Q: The target is acyl-coenzyme A thioesterase 13 from Diploscapter pachys: MPFESYITDLIFFNPPNFQHSLNLATFDFERMPNSKHLALVHKFIQTCKNSNNFMRVMGSATPIEVDEDRVKVEFVVDELMTNPHSTLHGGCTATLIDIATTAACLIKRGQPGVSVDLHVSYLAAAQKGETVVLDSVVTKMGKSLAFTKVVFSLRKVKA

The starting design is an 86-residue minibinder: DLRPTYRFLASLAELLRIVLANEDNDSPSLKDRFNWQLFISQVQYARMEDSLDSMVKKGKITEEQKKELVERAKKLLDAIEEAINK

Computed backbone of the complex, before any changes:
């Protein structure tokens, strides 16, 4: 049976006074085809991989399905992702969800946002060395809020 | 309308200027902030490129005009990336 977690994440986009430290303007371009979304997810993962911060936990992921509303990646549970029982740490699960959903929203909208509500139900554990599929979908993109859904599942193929 | 495109080019030039002004600052946290801003700029570049493609298909600009604007943006992005990673 696949490992699943039922997750919602609300992502809030810049109020009038929210700005990046570099104070760069945002730009209103026409809505874009999906082919560029895959390339951007690859670049995002590379940026995470090279980070000197918690984003690095996403750095080993591989995109497997990406479109306008979806960022689906897989990763192998690494030793640094685990709790003392060698299973994927619940906090790391929440972090990976936060990273993936905010990336999907950023790529879709063209503007960065922040999570304001994250609900995670932990229904099964993933072991060190197992491959996990993280399937993030933007379900609604409003002016100020985006709504996302994530499914965590375990790939059982080890051969 | 090319005004968003010219504003984007100006913002890339500004980002490059800020990165170069901080070239001697080896702070990992500053480098992380620049790389994150570079990624945001790469998202905007993809959106700009698709907008220009649409304008070419509608006959509002030529393929040569699109190519020139895309090359300008790409040169700036490459320069930003190079400056961050020196």
């Amino acid at each position: 049976m696949p490992f699943e977690s039922y997750i919602t994440d609300l992502i809030f986009f810049n109020p009038p006074n929210f700005q990046h430290s570099l104070n760069l303007a945002t730009f209103d371009f026409e809505r874009m085809p999906n082919s560029k979304h895959l390339a951007l997810v690859h670049k995002f993962i590379q940026t995470c991989k090279n980070s000197n911060n918690f984003m690095r936990v996403m750095g080993s992921a591989t995109p497997i399905e990406v479109d306008e509303d979806r960022v689906k990646v897989e990763f192998v549970v690494d030793e640094l992702m685990t709790n003392p029982h060698s299973t994927l740490h619940g906090g790391c699960t929440a972090t990976l969800i936060d990273i993936a959903t905010t990336a999907a929203c950023l790529i879709k909208r063209g503007q960065p946002g922040v999570s304001v509500d994250l609900h995670v139900s932990y229904l099964a554990a993933a072991q060190k060395g197992e491959t996990v599929v993280l399937d993030s979908v933007v379900t609604k993109m409003g002016k100020s809020l985006a709504f996302t859904k994530v499914v965590f599942s375990l790939r059982k193929v080890k051969a | 309308d090319l005004r968003p495109t010219y504003r984007f080019l100006a913002s890339l030039a500004e980002l490059l200027r800020i990165v170069l002004a901080n070239e001697d600052n080896d702070s990992p946290s500053l480098k992380d902030r620049f790389n994150w801003q570079l990624f945001i700029s790469q998202v905007q570049y993809a959106r700009m490129e698709d907008s220009l493609d649409s304008m070419v298909k509608k006959g509002k600009i030529t393929e040569e005009q699109k190519k020139e604007l895309v090359e300008r943006a790409k040169k700036l992005l490459d320069a930003i990336e190079e400056a961050i990673n020196k």

Where do they meet?

A: Binder helix 2 lies against the target's helical residues L40, F44, L106 and I107 and the loops around N52 and G110. Both helix 1 and helix 2 reach a target loop containing L24, F27 and F29. None of these binders has been made or assayed, so all structures and outcomes are computed.

Q: Binder F8, in helix 1, rests against target F27 and F29. Is F8L affinity-enhancing, affinity-reducing or affinity-neutral?

A: Affinity-enhancing, by prediction, and it is carried forward. Leucine keeps target F27 but leaves F29. A smaller hydrophobic group may let the loop settle more comfortably.

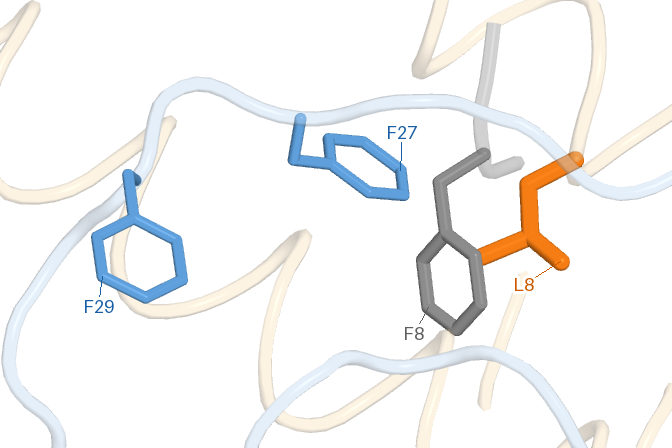
F8L beside target F27 and F29, with the old side chain gray, the new one orange and target residues blue. The close-ups each come from a single predicted structure, whose polar contacts are dashed; only those that persist from model to model count as bonds in the text.

Q: Binder Q44, in helix 2, touches target L24 and hydrogen-bonds to the backbone of A25 and G110. Does the Q44Y variant bind more tightly than the best design so far?

A: No; predicted binding is weaker. Tyrosine adds contact with target F27 and Q111 but drops the A25 bond. Glutamine's bridge between two loops probably outweighs the extra packing.

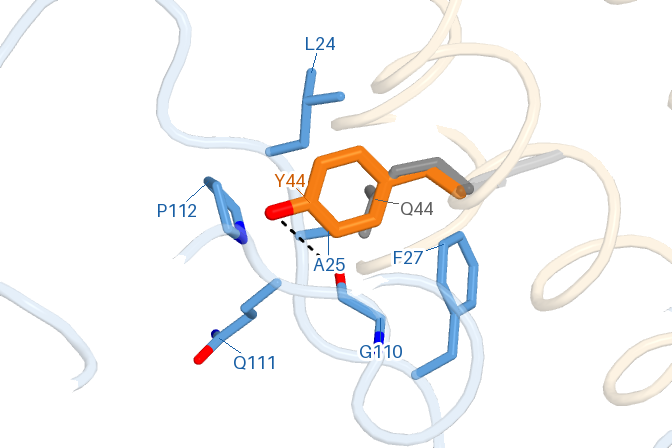
Q44Y among target L24, A25, F27, G110 and Q111.

Q: Binder R7, P28 and M48 touch target A25, N52 and F27, respectively. Does a variant with R7A, P28A and M48E hold on more tightly?

A: Seemingly not; its predicted grip loosens greatly. No reliable bound arrangement emerges, so contacts cannot explain the loss or single out an edit.

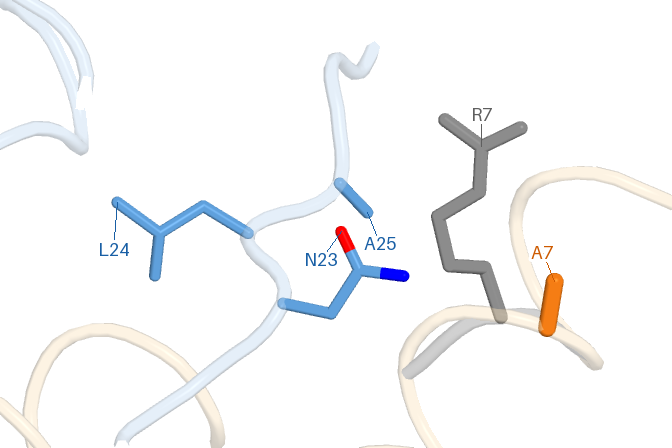
R7A overlaid on the earlier design's pose, near target N23, L24 and A25.

Q: Binder D32 hydrogen-bonds to target N52 and N53, binder I40 touches target L22, L106 and P112, and binder Q44 bridges the loops. Do D32H, I40Y and Q44V together make a stronger binder, a weaker one, or no change?

A: A much weaker binder, as modelled. Histidine bonds to target N50 and N52, tyrosine retains L106 and P112, and valine meets L24 and F27. Valine's side chain cannot hydrogen-bond, which may contribute, but its effect is not isolated.

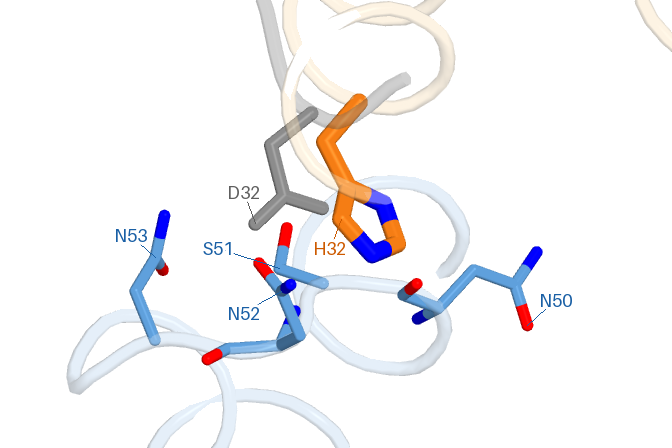
D32H beside target N50, S51, N52 and N53.

Q: In helix 2, binder F39 contacts target K43, F44, L106 and I107; binder D50 touches target M32 and pairs with K36; binder K57 has no steady partner. Would a variant with F39L, D50T and K57R be preferred?

A: Yes, it is predicted to bind better, and all three edits are kept. Leucine retains target K43 and F44, threonine meets E30 and M32 without the salt bridge, and arginine grazes E30. Smaller side chains may seat the helix better, though no one edit can take the credit.

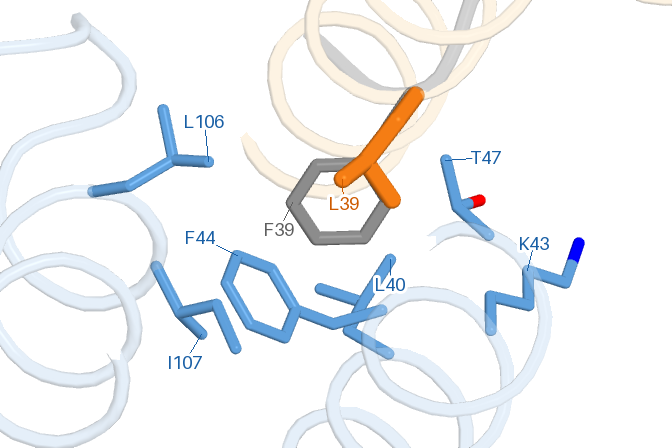
F39L among target K43, F44, L106 and I107.

Q: Binder L15 now touches target L22, binder I40 meets target L24 and P112, and binder Q44 keeps its bridge. Tell me whether combining L15F, I40L and Q44R affects binding.

A: It seems to: computed binding weakens. Phenylalanine finds no lasting contact, leucine keeps only target P112, and arginine bonds to the backbone of N23 and G110. A looser hold on target L24 and A25 could be responsible, but the edits cannot be separated.

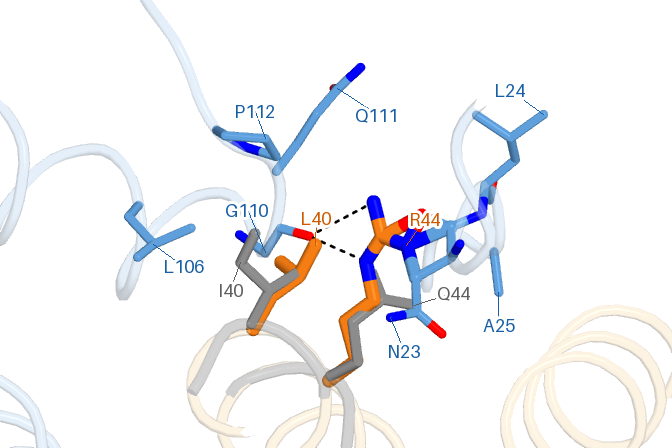
Q44R and I40L near target N23, L24, A25, G110 and P112.

Q: Binder R47, in helix 2, lies against target F27, M32 and K108 and bonds to the backbone of E30, I107 and K108. How would you categorise R47A?

A: Affinity-reducing, in the prediction. Alanine touches target F27 and F29 but makes none of those bonds. Arginine's reach and hydrogen-bond donors likely suit the backbone carbonyls at the end of the target helix.

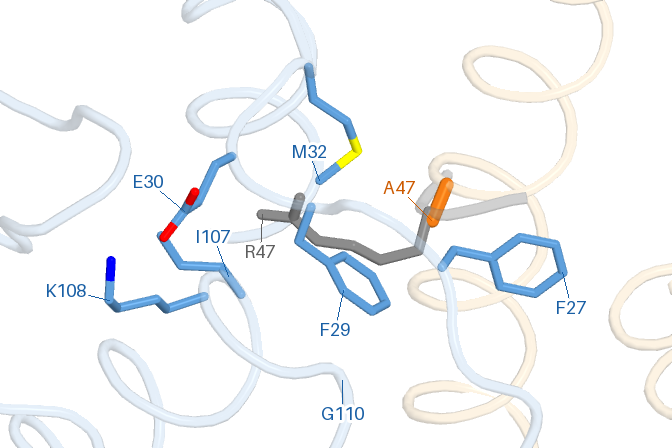
R47A among target F27, F29, E30, I107 and K108.

Q: Binder Q42, also in helix 2, only brushes target L40 and K43. Does the Q42H variant bind more tightly?

A: Yes, it is expected to, and it becomes the best design so far. Histidine settles against target K43, perhaps because its flat ring offers more surface to lysine's hydrocarbon stem.

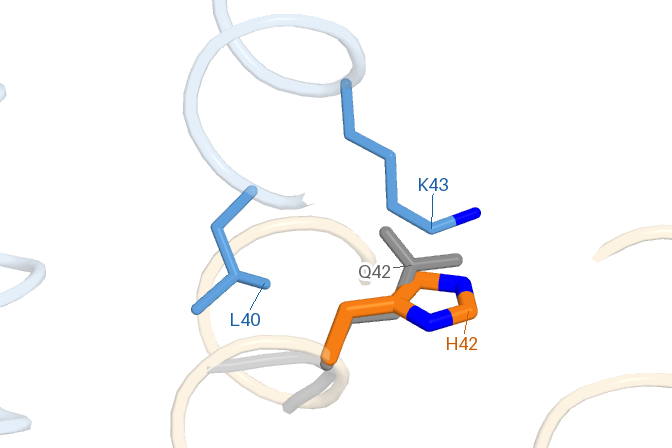
Q42H beside target L40 and K43.

Q: Further along that helix, binder E49 forms a salt bridge with target K36. Does the E49R variant hold on more tightly?

A: Seemingly not; its modelled grip loosens. Arginine puts a positive charge near the target lysine, probably turning attraction into repulsion.

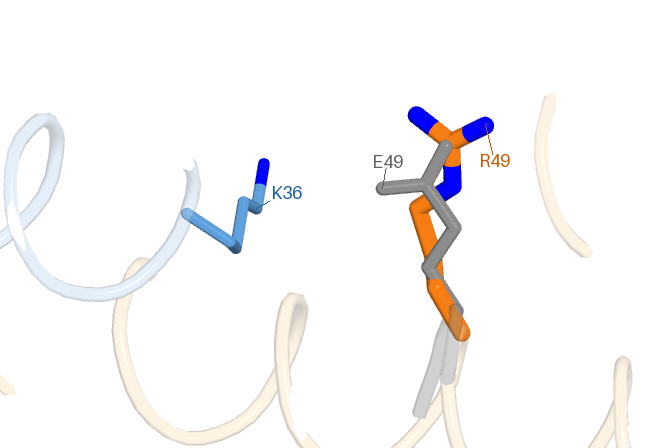
E49R beside target K36.

Q: Binder S11, in helix 1, hydrogen-bonds to the backbone of target N23. Which bin does S11Y belong in: stronger binder, weaker binder or no change?

A: Weaker binder, by a large predicted margin. Tyrosine gives up that bond and leans on target L24 and F27, while binder Q44 loses its contact with L24. The bulky ring may crowd the loop.

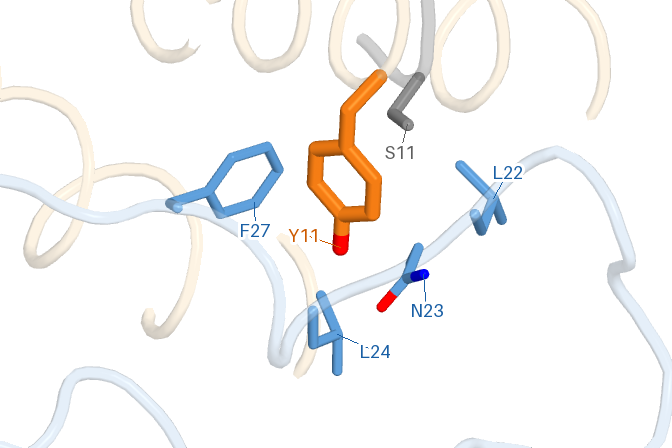
S11Y near target L22, N23, L24 and F27.

Q: Binder L8 sits against target F27. Would the L8Q variant be preferred over the best design so far?

A: No, the leucine version is predicted to bind better. Glutamine only skims target A25 and F27, suggesting that a polar amide is a poor partner for this aromatic surface.

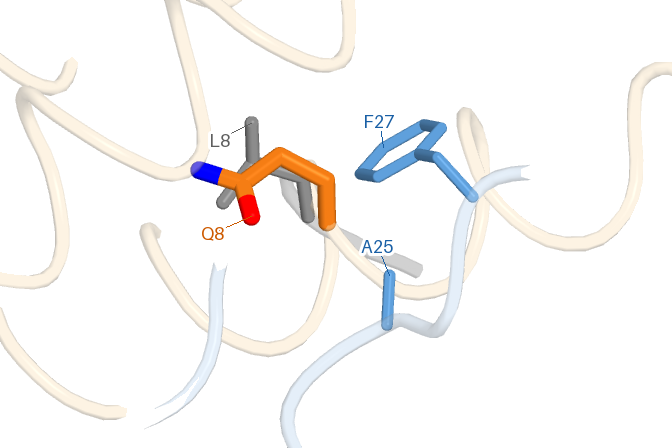
L8Q beside target A25 and F27.

Q: Binder H42 touches target K43, binder T50 meets target F29 and M32, and binder M55 has no consistent contact. Do H42F, T50I and M55L together affect binding?

A: They seem to: predicted binding weakens sharply. The variant cannot be placed on the target with confidence, leaving both the cause and the responsible edit unknown.

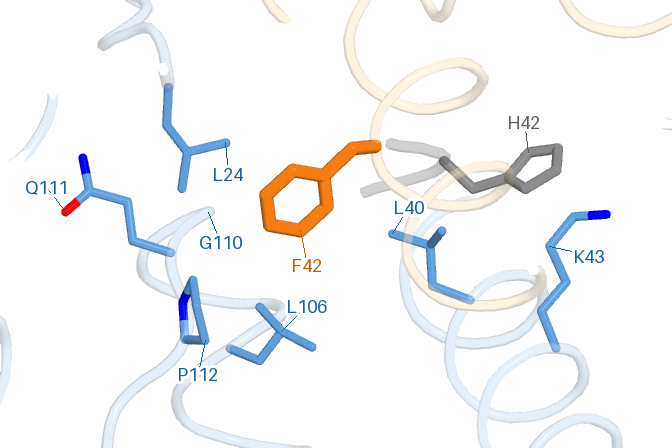
H42F overlaid on the earlier design's pose, with target L40, K43 and L106.

Q: In helix 2, binder W36 contacts target F44 and M55, binder I40 meets target L24 and P112, and binder M48 touches target F27. How would you categorise W36V, I40S and M48F together?

A: Strongly affinity-reducing, as computed. Valine loses steady contact, serine bonds to the backbone of target G110, and phenylalanine stays on F27. Lost hydrophobic packing at binder positions 36 and 40 is a plausible cause, though neither edit is tried alone.

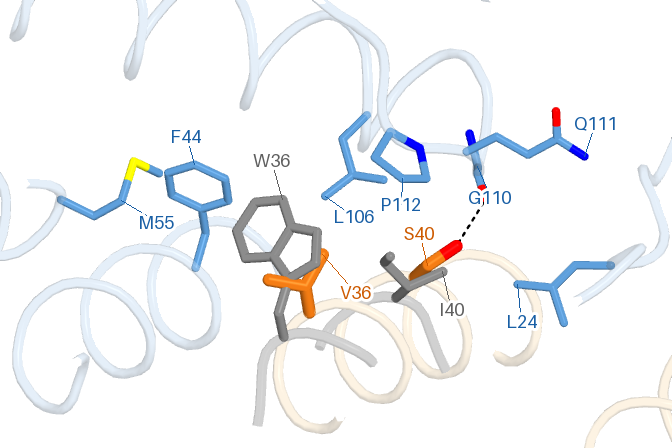
I40S and W36V among target L24, F44, M55, G110 and P112.

Q: Starting again from binder M48 against target F27, does M48Y alone give tighter binding?

A: No; modelled binding is weaker. Tyrosine hardly reaches target L24, the binder shifts, and its L8 and S11 lose their loop contacts. Flexible methionine may fit where a rigid ring cannot.

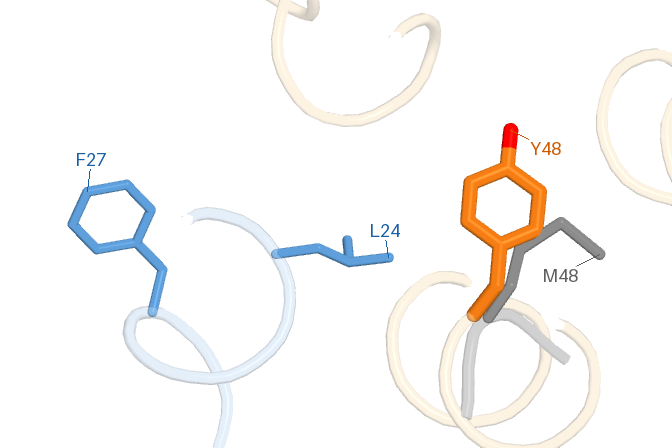
M48Y near target L24 and F27.

Q: Binder S51, in helix 2, touches target F27 and bonds to the backbone of D28. Does the S51V variant hold on more tightly?

A: Seemingly not; its predicted grip stays similar, so serine remains. Valine contacts target F27 and E30, and new packing may offset the lost hydrogen bond.

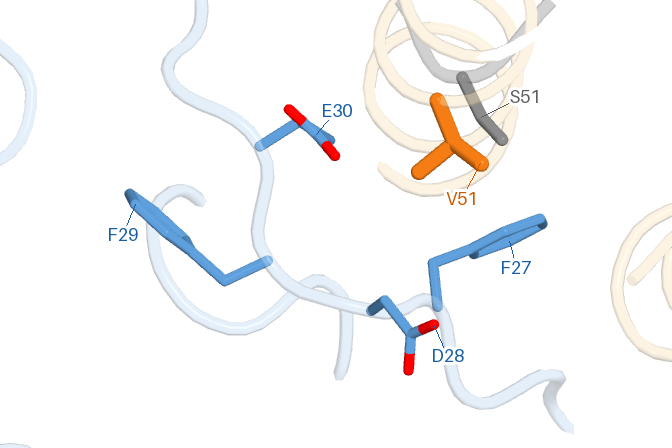
S51V beside target F27, D28, F29 and E30.

Q: Binder Q44 still touches target L24 and links A25 with G110. On the best design so far, does Q44Y give a stronger binder, a weaker one or no change?

A: A far weaker binder, by prediction. Tyrosine meets target L22, F27 and G110 but again loses the A25 bond, and binder S11 loses its bond to target N23. This supports the idea that glutamine helps position the loop.

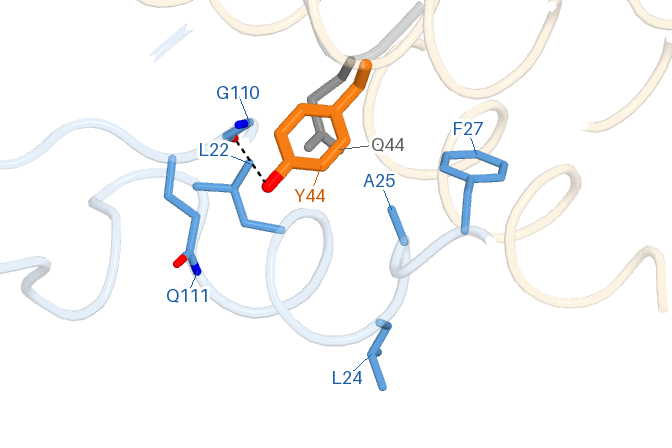
Q44Y among target L22, L24, A25, F27 and G110.

Q: Returning to binder L8 and its contact with target F27, would the L8D variant be preferred?

A: No, the best design so far is expected to bind better. Aspartate scarcely contacts target A25 and F27, and the hydrogen bonds to target N23 and A25 disappear. Like glutamine at this position, it is probably too polar.

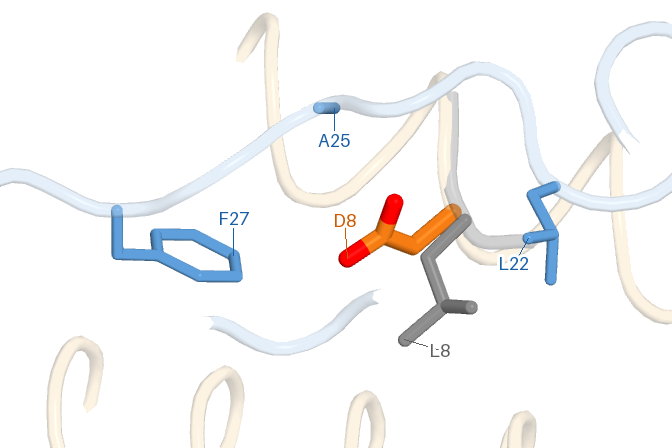
L8D near target L22, A25 and F27.

Q: Binder R7, in helix 1, rests on target A25. Tell me whether R7T affects binding.

A: It doesn't appear to in the prediction, so arginine stays. Threonine also touches target A25, suggesting that this contact needs neither length nor charge.

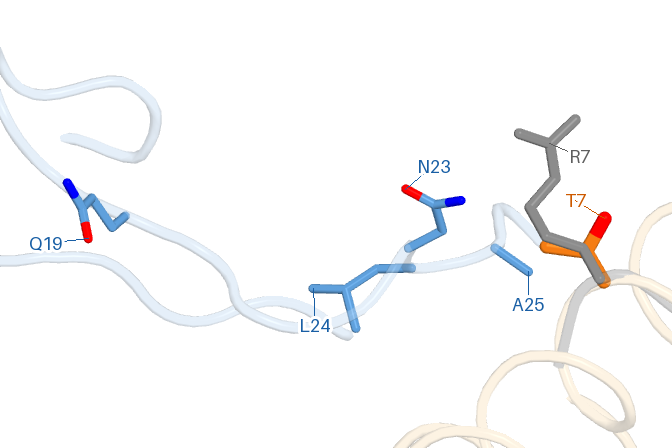
R7T near target N23, L24 and A25.

Q: Which design comes out best overall?

A: The one carrying F8L, F39L, Q42H, D50T and K57R. It is predicted to bind far better than the start, with a confidently modelled interface. Its sequence is: DLRPTYRLLASLAELLRIVLANEDNDSPSLKDRFNWQLLISHVQYARMETSLDSMVRKGKITEEQKKELVERAKKLLDAIEEAINK

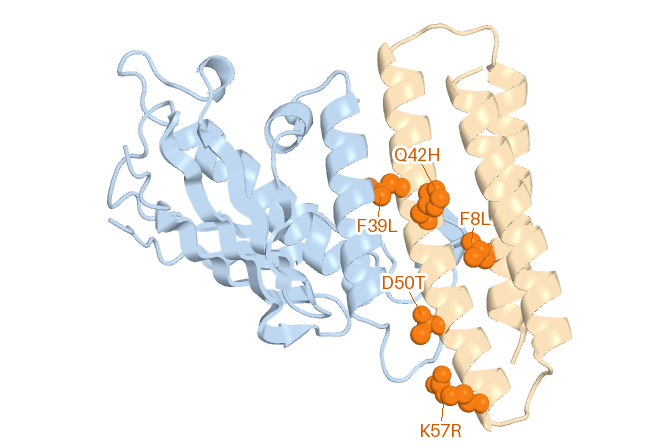
The whole final complex, with the target pale blue, the binder pale orange and side chains that differ from the start as orange spheres.

Q: What does this target want from a binder?

A: The predictions favor a hydrophobic face on helix 2, with binder W36, L39, I40 and V43 covering target F44, M55, L24, P112, L106 and I107. That rests on contacts and combined edits.

Single edits make a clearer case for the polar anchors. They favor glutamine at binder position 44 to bridge the backbone of target A25 and G110, arginine at 47 to bond near target K108, glutamate at 49 to pair with target K36, and histidine at 42 against target K43. Along the target loop from N23 to F27, they favor leucine at binder position 8, a small hydrogen-bonding serine at 11 and flexible methionine at 48. Binder positions 7 and 51 tolerate threonine and valine, respectively.

In the binder, the predictions argue against polar side chains at 8, bulky tyrosine at 11, 44 or 48, truncation at 47 and positive charge at 49.